User: The target is a DUF222 domain-containing protein from Bacteria candidate phyla.

Target sequence: MSAEERRVRWAVTGRTESPRDFRWAEQVARVEDAVVGGDATAMLRTWQAACLEALGSQQWEPMIAVGDAALRVGRATGFTIAFEAKARQAYHVALFRAHKQVSLEGIRRAAGGFDQVGDREVAEQALRLAQGLAERHGLGAPRLP

Starting minibinder: DESAKEKLRKLLEKFEGSDDFEGAVREFLKGLSEEEVFEVFVELYDIIEKSSDKKLLELVLKFLEIADEFFAPSWVKEFIEFLKELAYELSER

Modelled complex:
């Protein structure tokens, strides 16, 4: 199995087949609908679908949205520990993608995600690494809150 | 000269798993700056995500186990645990 085929399988496990344009945003909106409806099973299913679409997008922005959505699901269901773990996984992917894309904004938002789940040491290190990345690429030091 | 990413790839491409591998990994890690540690982990993420080679993924897991023993800071260990989990999932399917 090629690396491309494995990546595609990783992205498609447990999801329906649809074009990839704005699908991650649609799936995140379905998470929000499930939260309003109070259906824990629907929240889990829709979150998993949104996560798979975000992974397939290869972008950091959807991973932030999915991490934030996981935290809302955790609060709505009471499964806070489990959904904080899912949020951390999403924020890790976002951080690595943002670093590869040299996106200081993506790193800043991923750091904010880690801070939300109490991983302040990780958040602080991500921000320090963003300053180093900016210097190496001649981007000027962005102001990080 | 030779970046940490290039050294990492050479380390992983040329070893067949021996006691020399652990020593080579520890020597490699010893020379890394904080920024280089993170860049090595980003490269490992890329390798894991793109690789279909089970032998390579096993070497990456062995690398990560050694790194877990080597590093003390919790933020490093959190990245290591994430990468190990990802590599396990992809090696099992």
């Amino acid at each position: 199995m090629s690396a491309e085929e494995r990546r595609v399988r990783w992205a498609v496990t447990g999801r329906t087949e649809s074009p990839r344009d704005f699908r991650w945003a649609e799936q995140v909106a379905r998470v929000e609908d499930a939260v309003v409806g109070g259906d824990a099973t629907a929240m889990l299913r829709t979150w998993q679908a949104a996560c798979l679409e975000a992974l397939g997008s290869q972008q950091w922005e959807p991973m932030i949205a999915v991490g934030d959505a996981a935290l809302r699901v955790g609060r709505a269901t009471g499964f806070t520990i489990a959904f904080e773990a899912k949020a951390r996984q999403a924020y890790h992917v976002a951080l690595f993608r943002a670093h590869k894309q040299v996106s200081l904004e993506g790193i800043r938002r991923a750091a904010g995600g880690f801070d939300q789940v109490g991983d302040r040491e990780v958040a602080e290190q991500a921000l320090r690494l963003a300053q180093g990345l900016a210097e190496r690429h001649g981007l000027g030091a962005p102001r990080l809150p | 000269d030779e970046s940490a990413k290039e050294k990492l790839r050479k380390l992983l491409e040329k070893f067949e798993g021996s006691d020399d591998f652990e020593g080579a990994v520890r020597e490699f890690l010893k020379g890394l700056s904080e920024e280089e540690v993170f860049e090595v982990f980003v490269e490992l993420y890329d390798i894991i995500e793109k690789s279909s080679d089970k032998k390579l993924l096993e070497l990456v897991l062995k690398f990560l186990e050694i790194a877990d023993e080597f590093f003390a800071p919790s933020w490093v260990k959190e990245f290591i645990e994430f990468l190990k989990e990802l590599a396990y999932e992809l090696s099992e399917r």

How does this design sit?

Expert: Every structure and every comparison here is computed, not measured. The binder lays helices 3 and 5 against a largely helical face of the target. Its F38, F41, V42, Y45, F79 and F82 gather around the target's F96, while its W75 rests on the target's E121, V122 and Q125. At the edges, binder carboxylates pair with the target's R97, K100, R128 and R136.

User: The binder's E34 forms a salt bridge with the target's R128. Where does E34->S stand relative to the starting design, our first incumbent?

Expert: Level with it in predicted binding, so the incumbent stays. Serine gives up the bridge and only grazes the target's L129, suggesting that this charge pair contributes little.

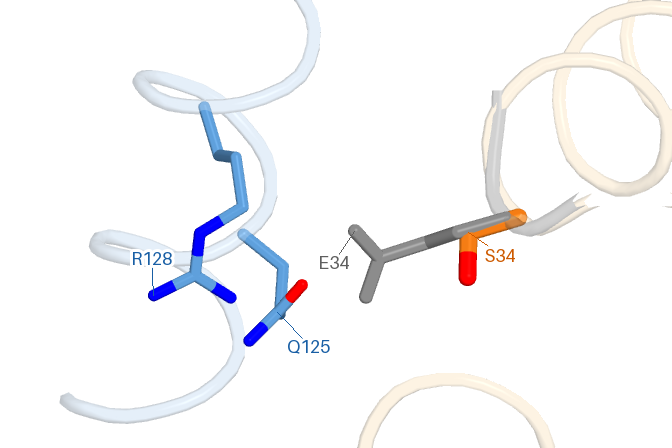
E34->S near the target's Q125 and R128, with the old side chain gray, the new one orange and target residues blue. In every panel, a dashed line is a polar contact in that particular model; the text goes by what most predictions agree on, which may be fewer bonds.

User: Does E34->N, replacing the same bridging glutamate, make the binder stick better?

Expert: No, predicted binding stays roughly where it is, and the mutant is not kept. Asparagine also just brushes the target's L129, and the binder's E35 stops packing there. Neutral polar residues seem to serve as well as the acid.

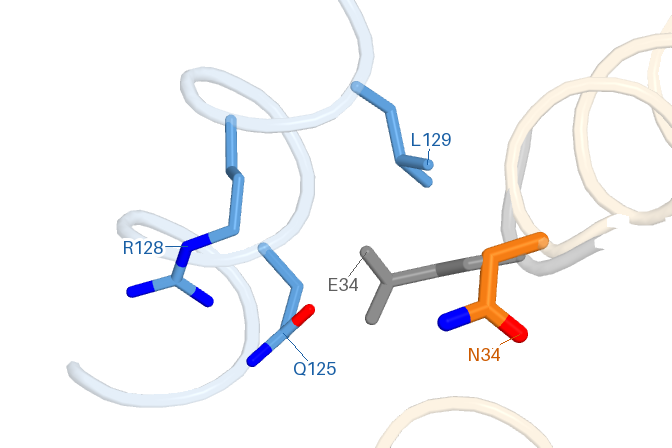
E34->N beside the target's Q125, R128 and L129.

User: The binder's E39 pairs with the target's R136, and its W75 covers the target's E121, V122 and Q125. How does E39->D + W75->H alter recognition?

Expert: Predicted recognition worsens sharply, with no reliable placement of the binder. Aspartate shortens the reach of the charge, and histidine offers much less nonpolar surface than tryptophan. Either could be responsible.

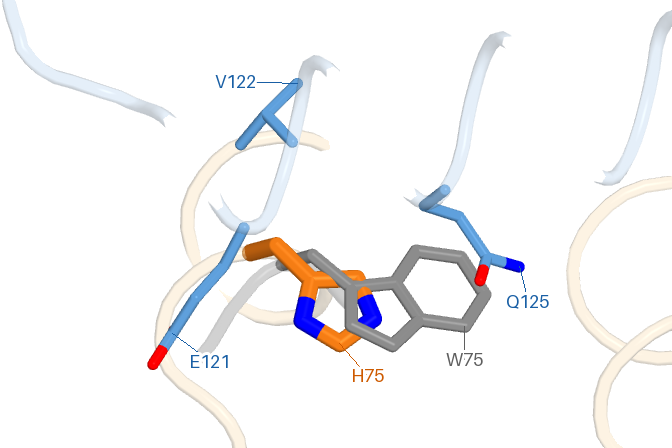
W75->H with the target's E121, V122 and Q125.

User: F82, on binder helix 5, packs against the target's H92, V93 and F96. Does F82->Y gain or lose affinity?

Expert: It loses a great deal of predicted affinity, and no dependable complex emerges. Tyrosine adds only a hydroxyl, so the site may lack room or a hydrogen-bond partner for it.

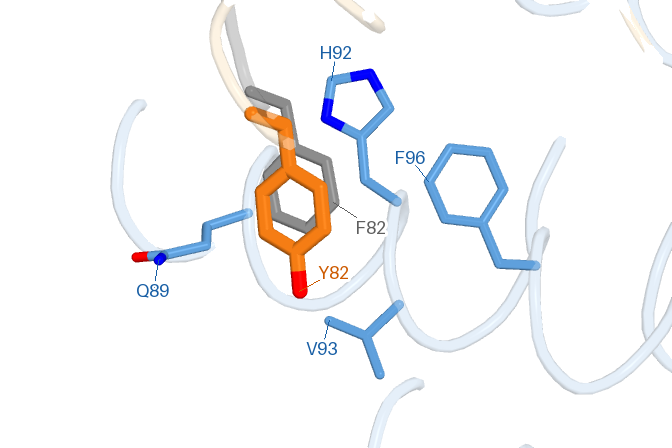
F82->Y among the target's Q89, H92, V93 and F96.

User: The binder's E35 lies against the target's L129 and pairs with its R136. Tell me if E35->W compromises binding.

Expert: Yes, severely in the prediction, which leaves the binding mode uncertain. The charge pair is gone, and the bulky indole may be hard to fit against the target helix.

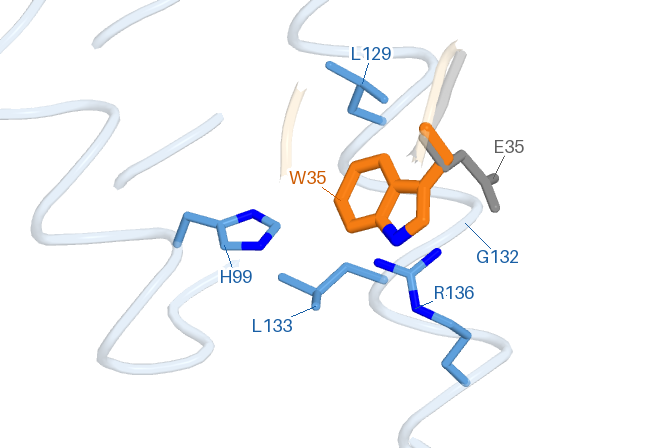
E35->W, laid onto the earlier design's pose, near the target's H99, L129, G132, L133 and R136.

User: The binder's L83 makes only glancing contact with the target's F96. Where does L83->A stand?

Expert: Far behind the incumbent in predicted binding, without a convincing pose. So slight a contact doesn't explain that. Leucine may support the binder's own helix packing.

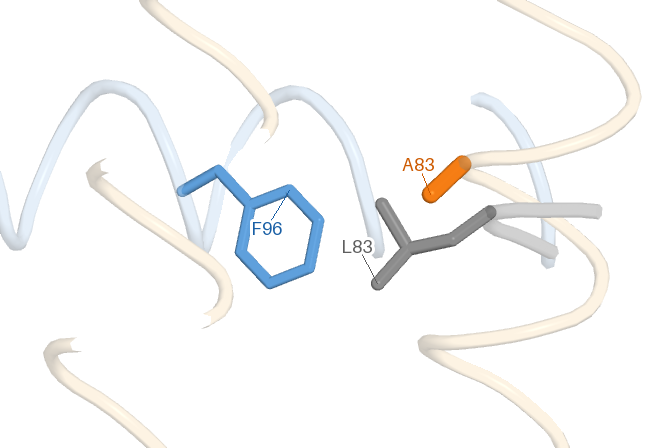
L83->A and the target's F96.

User: Does F82->L, replacing the ring that meets the target's H92, V93 and F96, make the binder stick better?

Expert: No, predicted binding is much worse, and the docking is unreliable. Leucine is hydrophobic but smaller and not flat. Together with the tyrosine result, this suggests that the site needs phenylalanine's shape as well as its nonpolar character.

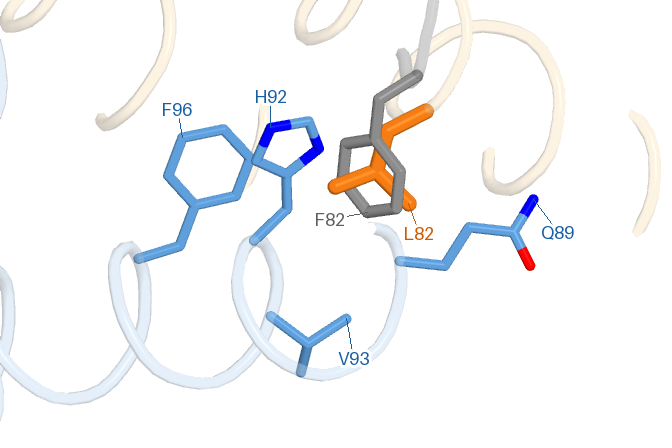
F82->L facing the target's Q89, H92, V93 and F96.

User: The binder's V42 packs on the target's F96 and H99. Its E78 lies on the target's H92, close to the like charge of D119. How does V42->Q + E78->A alter recognition?

Expert: Predicted recognition improves greatly, and this mutant becomes the incumbent. Glutamine keeps touching the target's F96 and adds a hydrogen bond to its backbone. Alanine only skims the target's H92 and V122, but removes a likely repulsion with D119. Both could help, and their shares can't be separated. The gain comes even though the binder's E39 loses its bridge to the target's R136.

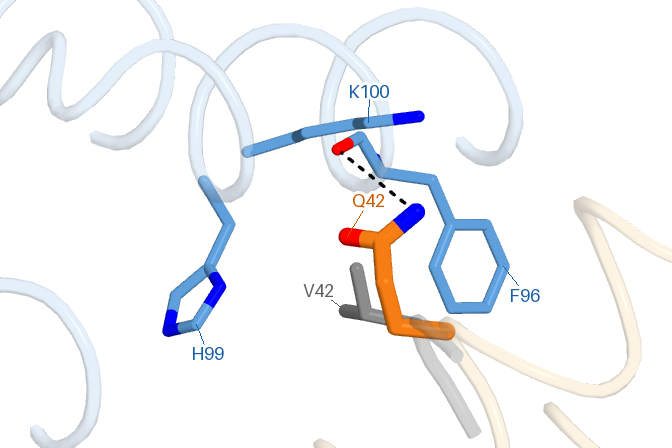
V42->Q alongside the target's F96, H99 and K100.

User: The binder's F41 touches the target's F96, and its F79 touches the target's H92, L95 and F96. Does F41->K + F79->H gain or lose affinity?

Expert: Predicted affinity drops steeply, and the binder has no trustworthy position. Two nonpolar rings around the target's F96 become polar at once. Burying lysine's charge could be especially costly, though this pair alone can't assign the blame.

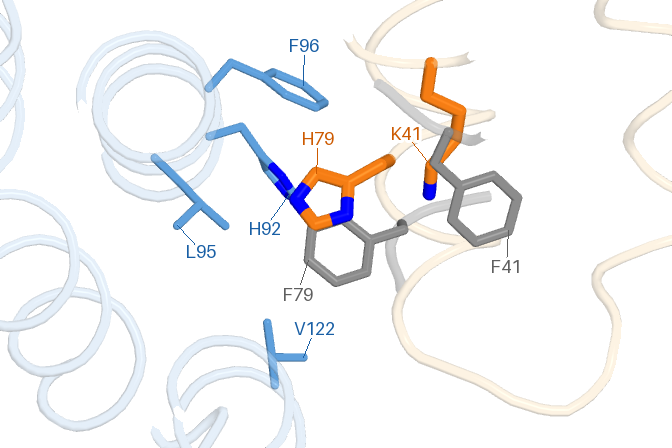
F79->H and F41->K with the target's H92, L95, F96 and V122.

User: V76, on binder helix 5, has no lasting contact with the target. Tell me if V76->A compromises binding.

Expert: It doesn't; predicted binding strengthens, and the substitution joins the incumbent. Alanine makes no steady contact either, but the binder's L83 now packs on the target's F96. The effect is probably indirect: a smaller, more helix-friendly residue may let helix 5 settle closer.

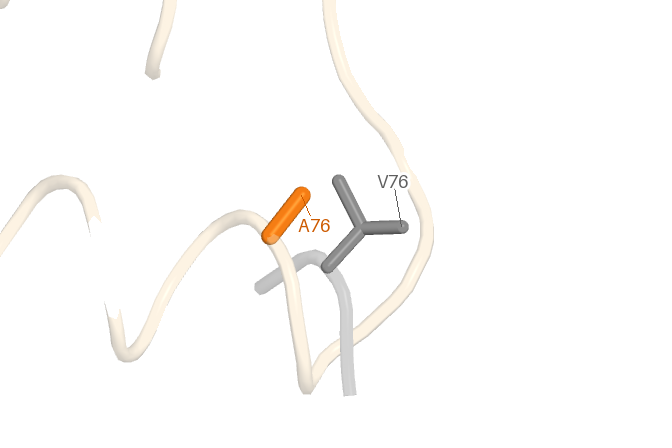
V76->A, with no target residue close enough to be drawn.

User: The binder's S74 hydrogen-bonds to the target's E121, and its F82 now contacts the target's Q89, H92, V93 and F96. Where does S74->H + F82->H stand?

Expert: Far behind the incumbent in predicted binding. The binder's H74 touches the target's E121 without the hydrogen bond, and its H82 keeps the target's Q89 and H92 but loses V93 and F96. Earlier results make position 82 a suspect, although both changes may cost something.

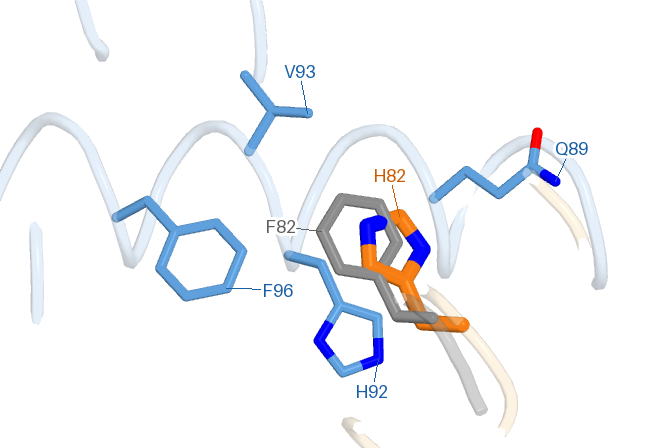
F82->H next to the target's Q89, H92, V93 and F96.

User: Here the binder's E34 just brushes the target's Q125, and its L83 packs on the target's F96. Does E34->A + L83->K make it stick better?

Expert: No, predicted binding is far worse, with no credible docked arrangement. Position 34 tolerates other small residues, so the likelier cause is lysine, which brings a charge into nonpolar surroundings.

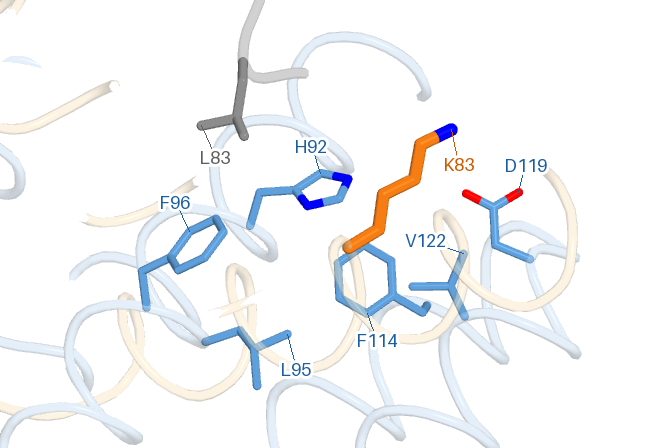
L83->K, laid onto the earlier design's pose, near the target's H92, L95, F96, F114, D119 and V122.

User: In this incumbent, with the binder's F82 on the target's Q89, H92, V93 and F96, how does F82->Y alter recognition?

Expert: Predicted recognition again worsens greatly. Tyrosine holds on to the target's Q89 and H92 but leaves V93 and F96. The hydroxyl apparently keeps the ring from seating against the hydrophobic part of the site.

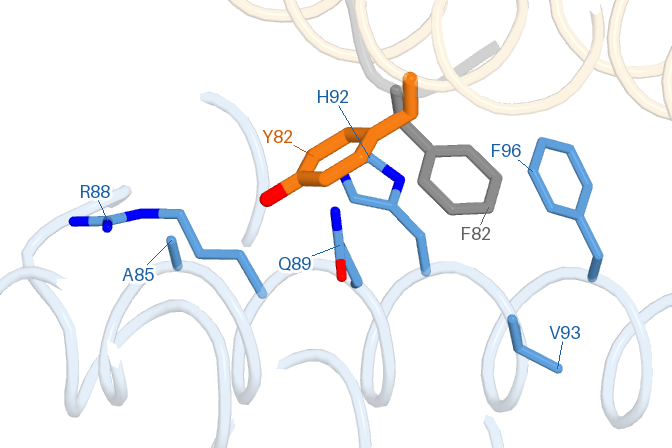
F82->Y with the target's A85, R88, Q89, H92, V93 and F96.

User: The binder's F79 rests on the target's H92, L95 and F96. Does F79->H alone gain or lose affinity?

Expert: It gains predicted affinity and becomes the incumbent. Histidine hydrogen-bonds to the target's H92 and Q125, and the binder's Q42 now also packs on the target's K100. A polar ring seems to suit this spot because it finds partners there. That points to F41->K as the trouble in the earlier pair, although that mutant also lacked V76->A.

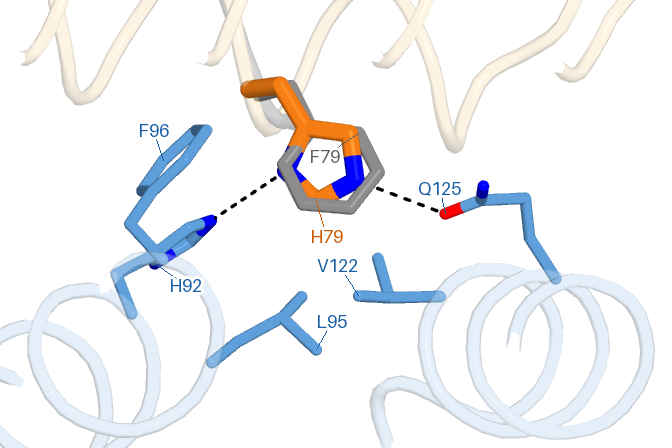
F79->H amid the target's H92, L95, F96, V122 and Q125.

User: The binder's E49 forms a salt bridge with the target's R97. Tell me if E49->D compromises binding.

Expert: No, predicted binding is intact but no better, so the incumbent stays. The shorter aspartate has no steady target contact, and the binder's E34 stops packing on the target's Q125. This bridge, too, looks dispensable.

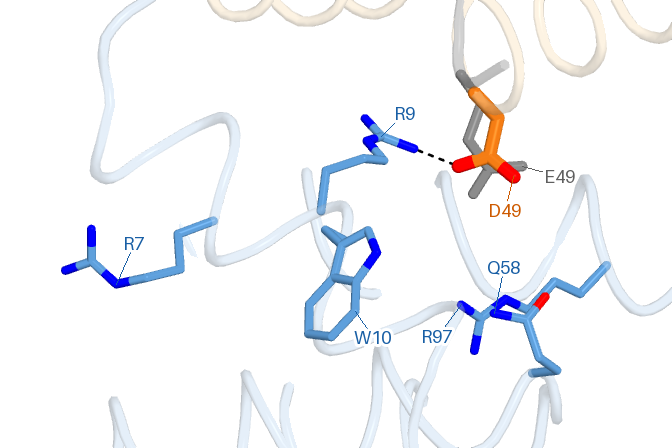
E49->D in the vicinity of the target's R7, R9, W10, Q58 and R97.

User: The binder's E35 and E49 pair with the target's R136 and R97, respectively. Where does E35->I + E49->R stand?

Expert: Level with the incumbent in predicted binding, and it is not kept. Both bridges go, but isoleucine packs on the target's G132 and arginine hydrogen-bonds to Q58 in a target loop. The binder's D46 also stops packing on the target's K100. Gains may offset losses, or these edge contacts may matter little. Either way, tryptophan's problem at position 35 looks more like bulk than lost charge.

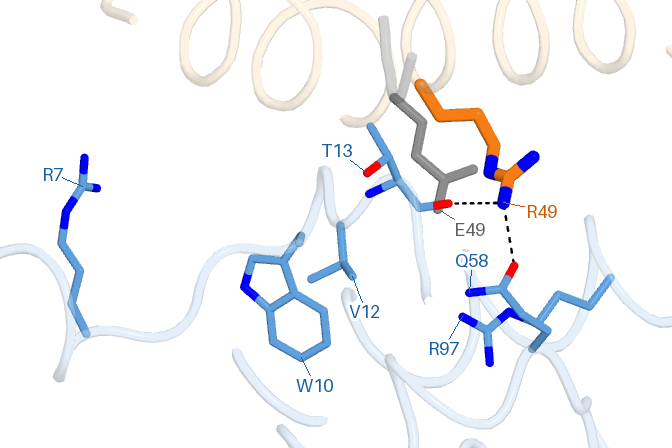
E49->R near the target's R7, W10, V12, T13, Q58 and R97.

User: The binder's D46 packs on and pairs with the target's K100, while its F82 meets the target's Q89, H92, V93 and F96. Does D46->A + F82->L make it stick better?

Expert: No, predicted binding is worse. Alanine loses the target's K100, and leucine reaches only the target's Q89 and H92. The binder's Y45 picks up the target's V93, while its Q42 lets go of H99. Since F82->L is harmful alone in the starting design, the value of the D46 bridge remains unclear.

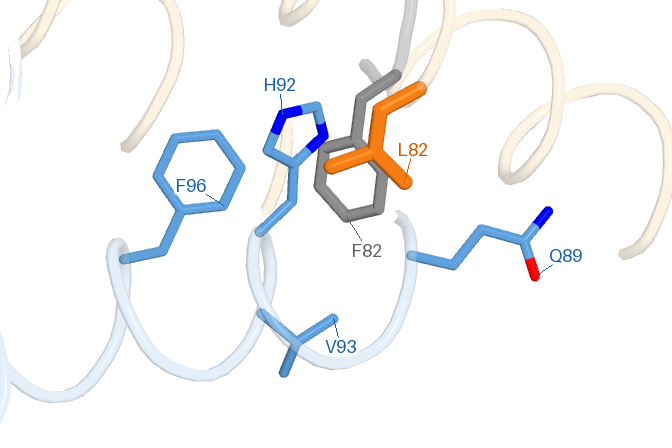
F82->L set against the target's Q89, H92, V93 and F96.

User: Which design comes out best, and what does this target want?

Expert: The best carries V42->Q + V76->A + E78->A + F79->H. It has a confidently modelled interface and is predicted to bind far better than the start.

Final sequence: DESAKEKLRKLLEKFEGSDDFEGAVREFLKGLSEEEVFEVFQELYDIIEKSSDKKLLELVLKFLEIADEFFAPSWAKAHIEFLKELAYELSER

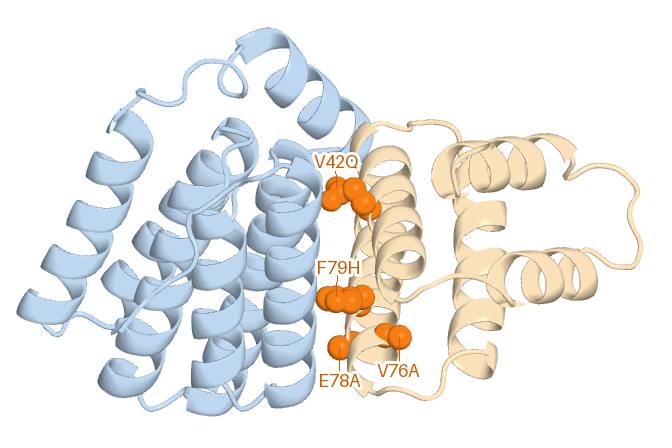
The whole final complex, with the target pale blue, the binder pale orange and side chains that differ from the start as orange spheres.

The predictions favor a nonpolar cluster around the target's F96, made by the binder's F38, F41, Y45, F82 and L83, though F38 and Y45 are never varied. Position 82 prefers phenylalanine over tyrosine, leucine and, probably, histidine, while position 83 favors leucine. The binder's W75 and S74 are worth keeping against the target's E121 region, but the evidence comes only from paired substitutions.

Beside that cluster, the predictions favor polar groups with partners: histidine at 79 for the target's H92 and Q125, and glutamine at 42 for the target's F96 backbone and H99. Alanine suits position 76 and, judged together with Q42, position 78. The outer salt bridges from binder positions 34, 35 and 49 appear optional. The things to avoid are a very bulky residue at 35, a shortened side chain at 83 and, more tentatively, lysine at 41 or 83 and an acid near the target's D119.